The target was a CENP-V/GFA domain-containing protein from Rhodobacterales.

Target sequence: MALDGYCLCGACRYEIDDDAVDWQALCVCESCRRASGAPVVGWMGVARDGFRWTGDEPGRFASSPGVMRSFCPTCGTPLTFSTDKREHQIDVLAATLSDPAVFRPERVDFADEALDWHGLHISLPPSS

Starting nanobody (VHH), numbered sequentially rather than by an antibody scheme: EVQLVESGGGLVQAGGSLRLSCVASGITGAMYDLAWYRQPPGNERDWVATIGTRRIYYADSVKGRFTVSRDNAKNTLYLQMNSLEPEDTATYYCWDYTRDIWGQGTLVTVSS

Folding the sequences together gives this model.
């Protein structure tokens, strides 16, 4: 079943082929917090040949050498991350999926950078 | 601390085969997205292959000749290199994306 997603205003949209999702993770690192304004974000690592923009082209920001973050230039919603060290993949923010309930994170990246003020228990879902 | 140690490099004639190993030590969790890179003498480090959770990726230059695999019980990543060419001469490194750590490298020399 193919996945799709979009930004807050609906202008930027994407599709992901059924078998393109390689990995799913939560990230709590500082860069992700600053890029999103959220204490935790969910990422899908997607094979680049199974990802496409289907709406307006996103804005792009080179946040460090070899790193590109995409966002909607109209509403500001962050959407993707890519790095030249993983040219075969693009990382997609799972909360922007049309049906984000399908997201099944498998790990927590940079757990030592987690903030403790939000009162949330950041844990992986039970094995499915 | 997590450490990655490559081994299996050496001198081989063109057309030959080598199998590289990358053993992880100090792992307290699962290993995810693992990759092989190589650095030819005097050149930049180039991506070779990645083994992800559900997919395996190869650079065009090695596709069909190299096979990446892993043994999670041994925390070991492998690179089987067949039909080696002199252009494959390089120091080969393994890389753990999720921890951003590199091994020390193992030298492969392919003679004509």
């Amino acid at each position: 079943m193919a996945l799709d997603g979009y930004c807050l205003c609906g202008a930027c949209r994407y599709e992901i082929d059924d078998d393109a999702v390689d990995w799913q993770a939560l990230c709590v690192c500082e860069s992700c917090r600053r890029a999103s304004g959220a204490p935790v974000v969910g990422w899908m690592g997607v094979a680049r040949d199974g990802f496409r923009w289907t709406g307006d082209e996103p804005g792009r920001f080179a946040s460090s050498p070899g790193v590109m973050r995409s966002f909607c230039p109209t509403c500001g919603t962050p959407l993707t991350f890519s790095t030249d060290k993983r040219e075969h993949q693009i990382d997609v923010l799972a909360a922007t999926l049309s049906d984000p309930a399908v997201f099944r994170p498998e790990r927590v990246d940079f757990a030592d950078e987690a903030l403790d003020w939000h009162g949330l228990h950041i844990s992986l879902p039970p094995s499915s | 601390e997590v450490q990655l140690v490559e081994s299996g490099g050496g001198l081989v004639q063109a057309g030959g085969s080598l199998r590289l190993s990358c053993v992880a030590s100090g792992i307290t969790g699962a290993m995810y997205d693992l990759a092989w890179y190589r650095q030819p003498p005097g050149n930049e480090r180039d991506w070779v292959a990645t083994i992800g959770t559900r997919r395996i990726y190869y650079a065009d230059s090695v596709k069909g000749r190299f096979t990446v695999s892993r043994d999670n019980a041994k925390n070991t990543l492998y690179l089987q290199m067949n039909s080696l060419e002199p252009e494959d001469t390089a120091t080969y490194y393994c890389w753990d994306y999720t921890r951003d750590i590199w091994g020390q490298g193992t030298l492969v020399t392919v003679s004509s």

All structures and binding effects described here were computed, not measured, and remain predictions however plausible they seem.

The first mutant was D33N/Y57F/Y97E. In the starting binder, D33 of CDR1 hydrogen-bonded to target W23 but sat near the like-charged D22. Binder Y57, in CDR2, hydrogen-bonded to target D22 and Q89, and Y97, in CDR3, to target R86. The mutant ranked better and became the working design. N33 now hydrogen-bonded to target D22, F57 kept the ring's contacts with target D22, A47, H88 and Q89, and E97 formed a salt bridge with R86. Binder D100 also paired with target K85, while binder R55 lost its salt bridge to target D49. Better charge matching probably helped, though no single mutation could be credited.

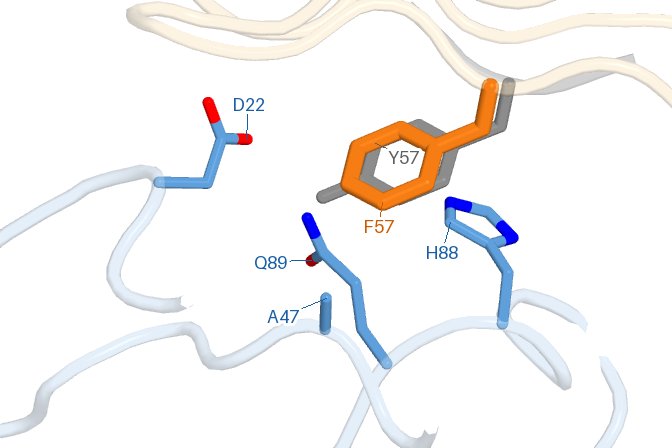
Y57F beside target D22, A47, H88 and Q89, with the old side chain in gray, the new one in orange and target residues in blue. Only one of the repeated predictions is pictured each time, with dashes for its possible hydrogen bonds; the text counts only contacts that most of the models share.

W95E replaced a CDR3 tryptophan that lay against target K85 and R86. Predicted affinity fell, and W95 stayed. The glutamate found no lasting partner, and binder F57 drew away from target D22 and Q89. Lysine and arginine have long hydrocarbon stems beneath their charges, and here a broad ring apparently suited them better than an opposite charge did.

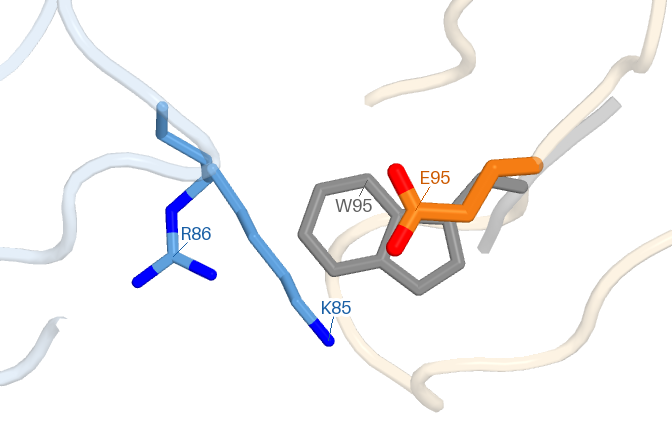
W95E with target K85 and R86.

R55L changed a CDR2 arginine that hydrogen-bonded to the backbone of target D19 and rested on D22. The modelled interaction got stronger, and the mutation joined the working design. Leucine nestled against target A20 and D22 and kept the main-chain hydrogen bond to D22, while binder Y32 and R99 gained contacts with target S127. With the arginine's salt bridge already gone, a compact hydrophobic side chain may have fitted better than a long, flexible one.

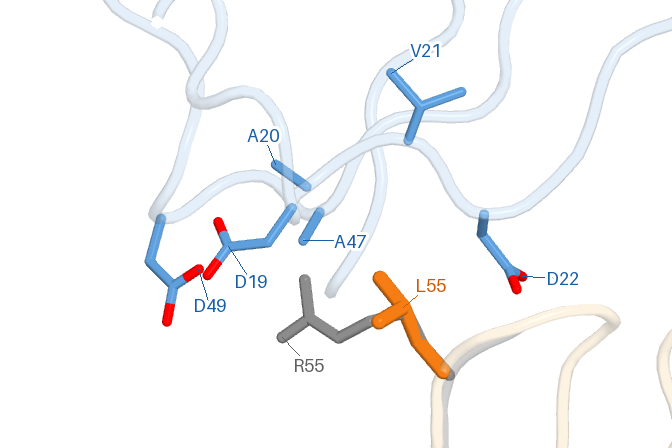
R55L among target D19, A20, D22, A47 and D49.

Y32S/R54Y/T98Y altered all three CDRs. Binder Y32 had leaned on target R107 and S127, R54 had hydrogen-bonded to target D22 and formed a salt bridge with E106, and T98 had only grazed target R107, D109 and S127. The combination was predicted to diminish binding and was dropped. Y98 gained a hydrogen bond to R107, but S32 made no stable contact, and Y54 offered E106 a hydrogen bond in place of the charge pair. The losses presumably outweighed the gain.

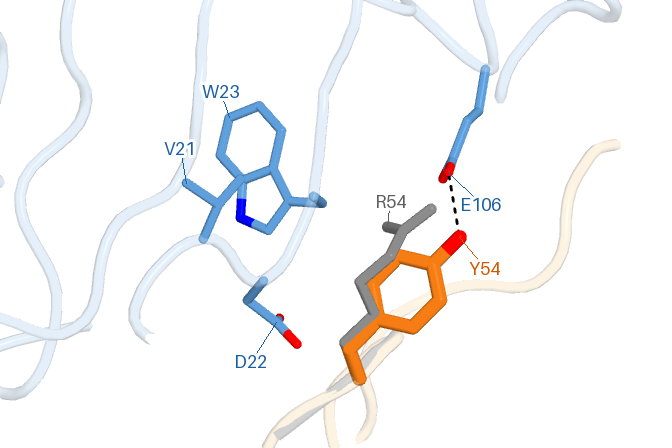
R54Y with target V21, D22, W23 and E106.

In CDR2, T50H replaced a threonine that hydrogen-bonded to target H88. This mutant ranked worse than the working design. The histidine bonded to target D22 instead, while binder N33 lost its hydrogen bond to that residue and binder R54 lost its salt bridge to target E106. The larger side chain seemed to disturb the network around D22 by joining it.

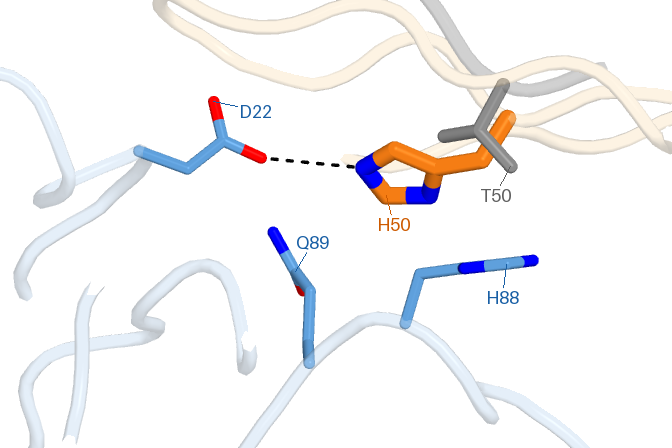
T50H near target D22, H88 and Q89.

T98D put an acid in CDR3 where threonine had only brushed target R107, D109 and S127. It was expected to reduce affinity, so T98 remained. The aspartate did form a salt bridge with R107, but binder N33 lost its hydrogen bond to target D22, and binder W95 came off target R86. An exposed charge pair often gains little in water, and this one may not have repaid the losses elsewhere.

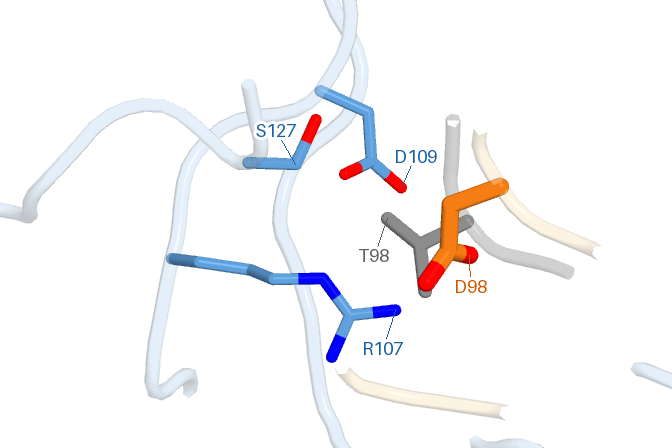
T98D with target R107, D109 and S127.

F57I exchanged the CDR2 ring that covered target A47, H88 and Q89 for a branched aliphatic side chain. The modelled interaction weakened, and F57 was kept. Of those residues, isoleucine reached only H88. Tyrosine and phenylalanine had both spanned the patch, which suggested that the reach and flat face of a ring mattered more than hydrophobicity alone.

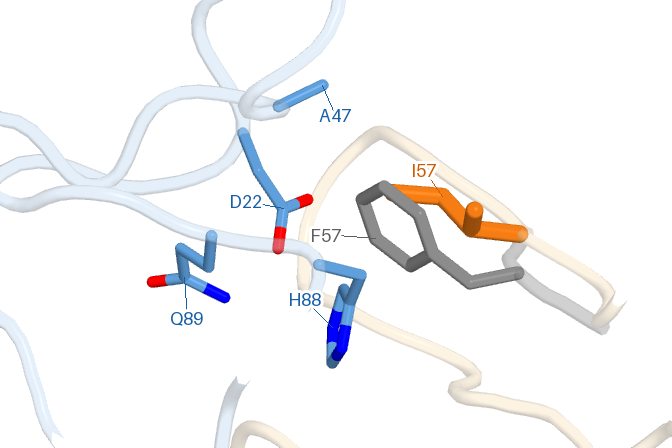
F57I beside target D22, A47, H88 and Q89.

Next came T53A/R54S/E97L. Binder T53 had rested against target D22 and W23, while R54 and E97 had formed salt bridges with target E106 and R86, respectively. The mutant ranked far worse and was set aside. It could not be placed reliably on the target, so its contacts could not be read. Removing charge pairs from both CDR2 and CDR3 was a plausible cause, but each mutation's share was unknown.

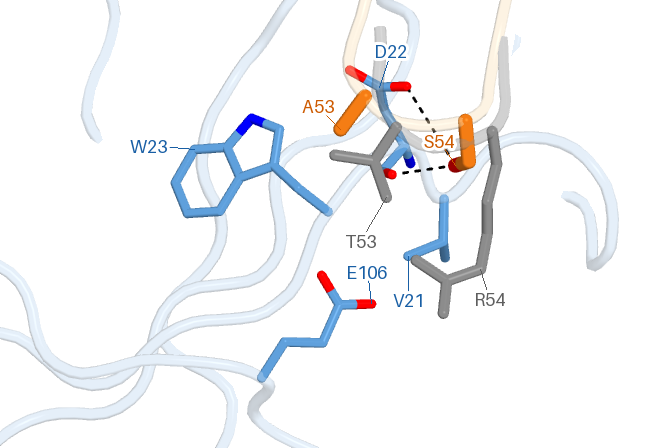
R54S and T53A with target V21, D22, W23 and E106.

R54V changed only the arginine that held target D22 and paired with E106. Predicted affinity dropped, and the arginine stayed. Valine still touched D22 and hydrogen-bonded to it through the main chain, but offered nothing to E106. Because this mutation stood alone, it pointed more directly to the value of a long, positively charged side chain here.

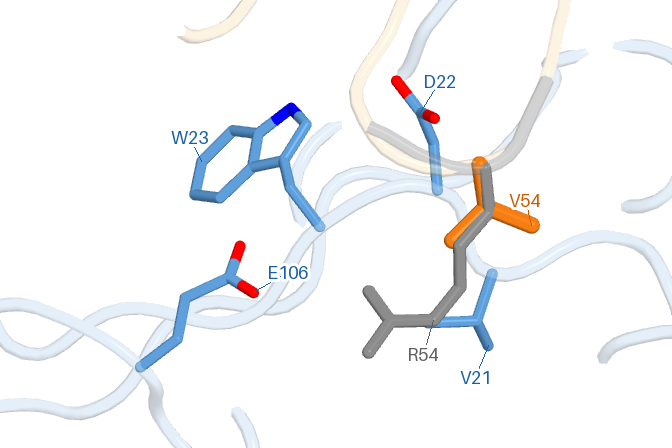
R54V near target V21, D22, W23 and E106.

L34I/E97Y/T98L involved a CDR1 leucine with no persistent target contact, the glutamate paired with target R86, and the threonine at the fringe of target R107. The modelled interaction became much weaker, and none of the mutations was kept. Y97 lay against R86 without a salt bridge, L98 hardly reached R107, and I34 stayed out of the interface. Binder Y32 and N33 also lost their hold on the target. The missing charge, a shift in CDR1, or both could have been responsible.

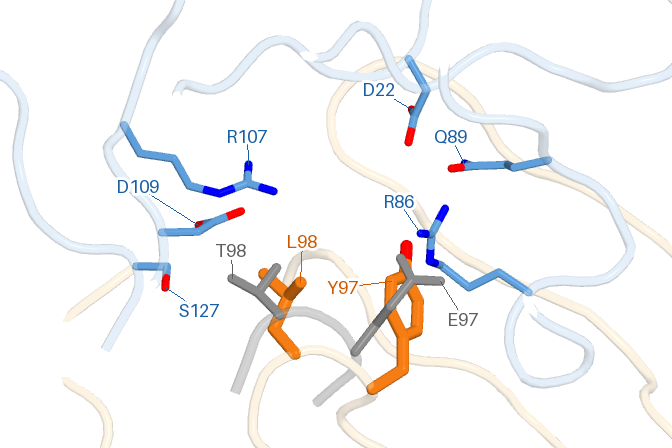
E97Y and T98L with target residues including R86, R107, D109 and S127.

L55Y placed an aromatic ring where the binder's leucine sat against target A20 and D22. Predicted affinity fell steeply, leaving L55 in place. The tyrosine kept those contacts and added a hydrogen bond to the backbone of target D19, but binder T53 parted from target W23 and binder R54 lost its salt bridge to target E106. Accommodating the ring probably displaced its CDR2 neighbours. Both arginine and tyrosine had reached D19 from this position, and both ranked below leucine.

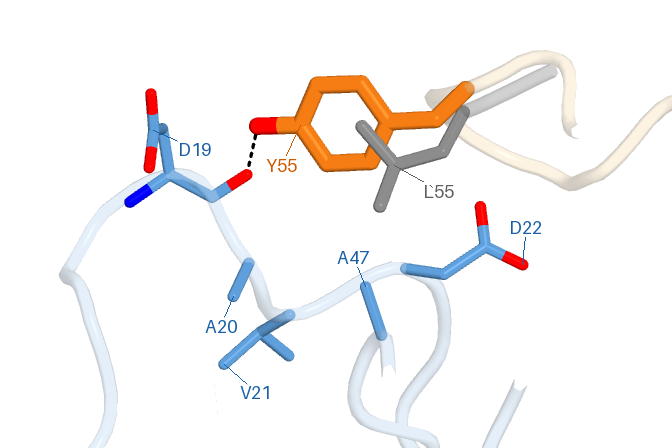
L55Y among target D19, A20, V21, D22 and A47.

G52L added a side chain to a CDR2 glycine that made only glancing contact with target D22. It ranked far below the working design, and no dependable bound structure emerged. Glycine fits tight spaces and allows backbone angles that other residues resist, so leucine may have crowded the target or distorted the loop.

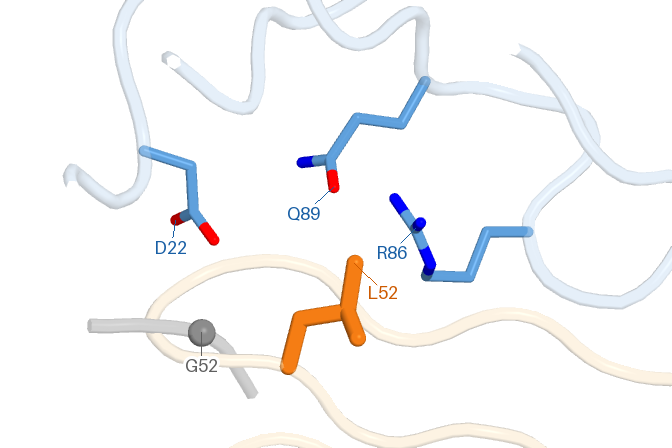
G52L near target D22, R86 and Q89.

Y32E/T53R/R54Y replaced the binder's tyrosine on target R107 and S127, its threonine on target D22 and W23, and its arginine paired with target E106. These changes were predicted to diminish binding greatly and were discarded. The binding geometry was too uncertain for contacts to explain the result. Moving the arginine one position along CDR2 had evidently not been enough to sustain this combination.

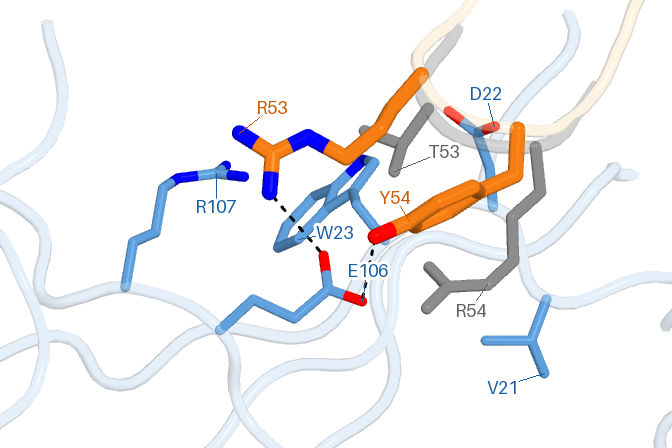
R54Y and T53R with target D22, W23, E106 and R107.

In Y32H/R54N/R99K, the same tyrosine on target R107 and S127 and arginine on target E106 changed along with binder R99, which hydrogen-bonded from CDR3 to the backbone of S127. The mutant ranked worse and was not carried forward. K99 preserved that bond and also touched target S128, but H32 no longer reached R107, and N54 bonded to target D22 without engaging E106. This fitted the result for R54V, although the other mutations could also have contributed.

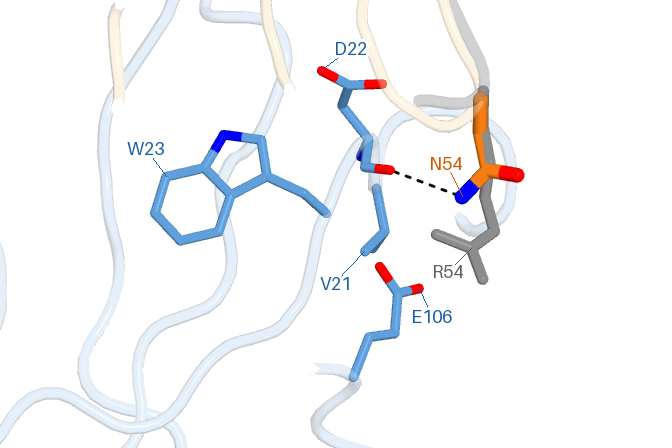
R54N beside target V21, D22, W23 and E106.

T98Q lengthened the CDR3 side chain that skimmed target R107, D109 and S127. Predicted affinity was essentially unchanged, and the working design kept its threonine. Glutamine settled against R107 and S127, while binder R99 lost its hydrogen bond to the S127 backbone, perhaps an even trade.

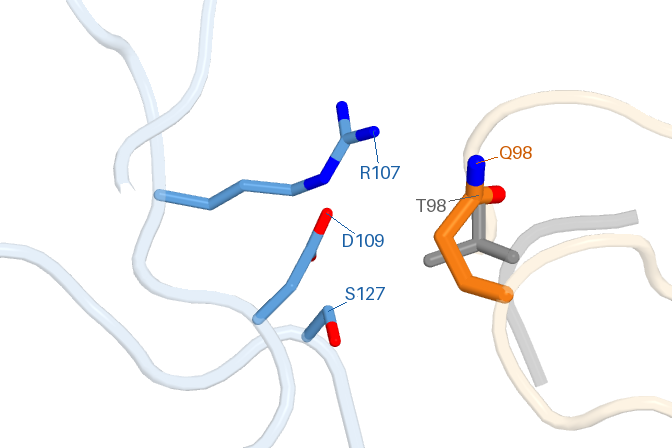
T98Q with target R107, D109 and S127.

T53V swapped a hydroxyl for a methyl group on the CDR2 residue lying against target D22 and W23. The mutation was expected to enhance affinity and entered the working design. Valine kept the main-chain hydrogen bond to D22 and the contact with W23, although it no longer packed against D22. No new contact explained the gain, but a nonpolar side chain of similar shape may have been a better neighbour for the tryptophan.

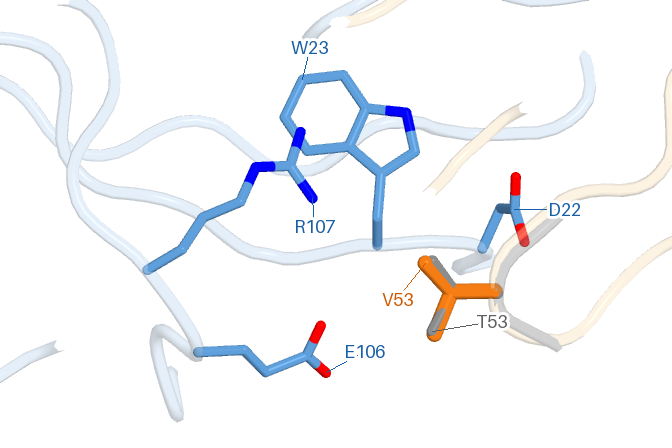
T53V near target D22, W23, E106 and R107.

The best design overall carried D33N/T53V/R55L/Y57F/Y97E. It ranked far better than the starting nanobody, and its interface was predicted with confidence.

Final sequence: EVQLVESGGGLVQAGGSLRLSCVASGITGAMYNLAWYRQPPGNERDWVATIGVRLIFYADSVKGRFTVSRDNAKNTLYLQMNSLEPEDTATYYCWDETRDIWGQGTLVTVSS

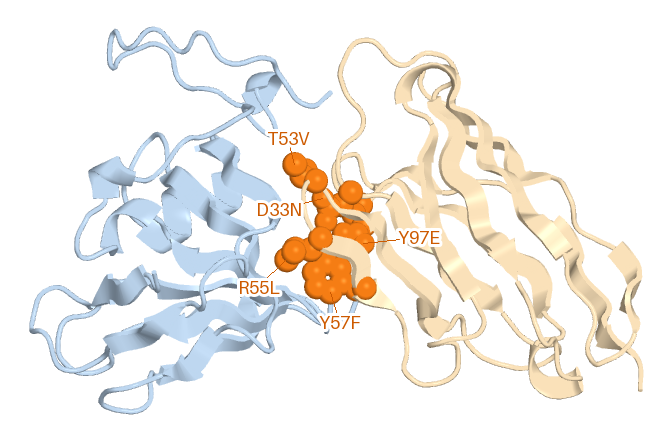
The whole final complex, with the target in pale blue, the binder in pale orange and the side chains that differ from the start as orange spheres.

Taken together, the predictions favored a binder whose CDR2 gripped target D22 through the main chain of positions 53 to 55. Around that grip they preferred glycine at 52, a small hydrophobic residue at 53 against target W23, arginine at 54 for target E106, leucine at 55 against target A20, and an aromatic ring at 57 over target A47, H88 and Q89. A neutral hydrogen-bond donor at 33 near target D22 and an acid at 97 near target R86 belonged to the favored set, although neither was tested alone and the final model showed E97 touching R86 without the salt bridge.

Beyond CDR2, the favored design laid tryptophan 95 across target K85 and R86, with binder D100 and framework Y37 also holding K85, and framework W47 on target H88. Binder Y32 covered target R107 and shared S127 with binder R99. The predictions disfavored added bulk at binder positions 50 and 52, tyrosine at 55, loss of the rings at 57 or 95, and loss of the charge at 54. Extra contacts from position 98 brought no predicted benefit, and new polar bonds tended not to pay when they came at the expense of the network around target D22 and E106.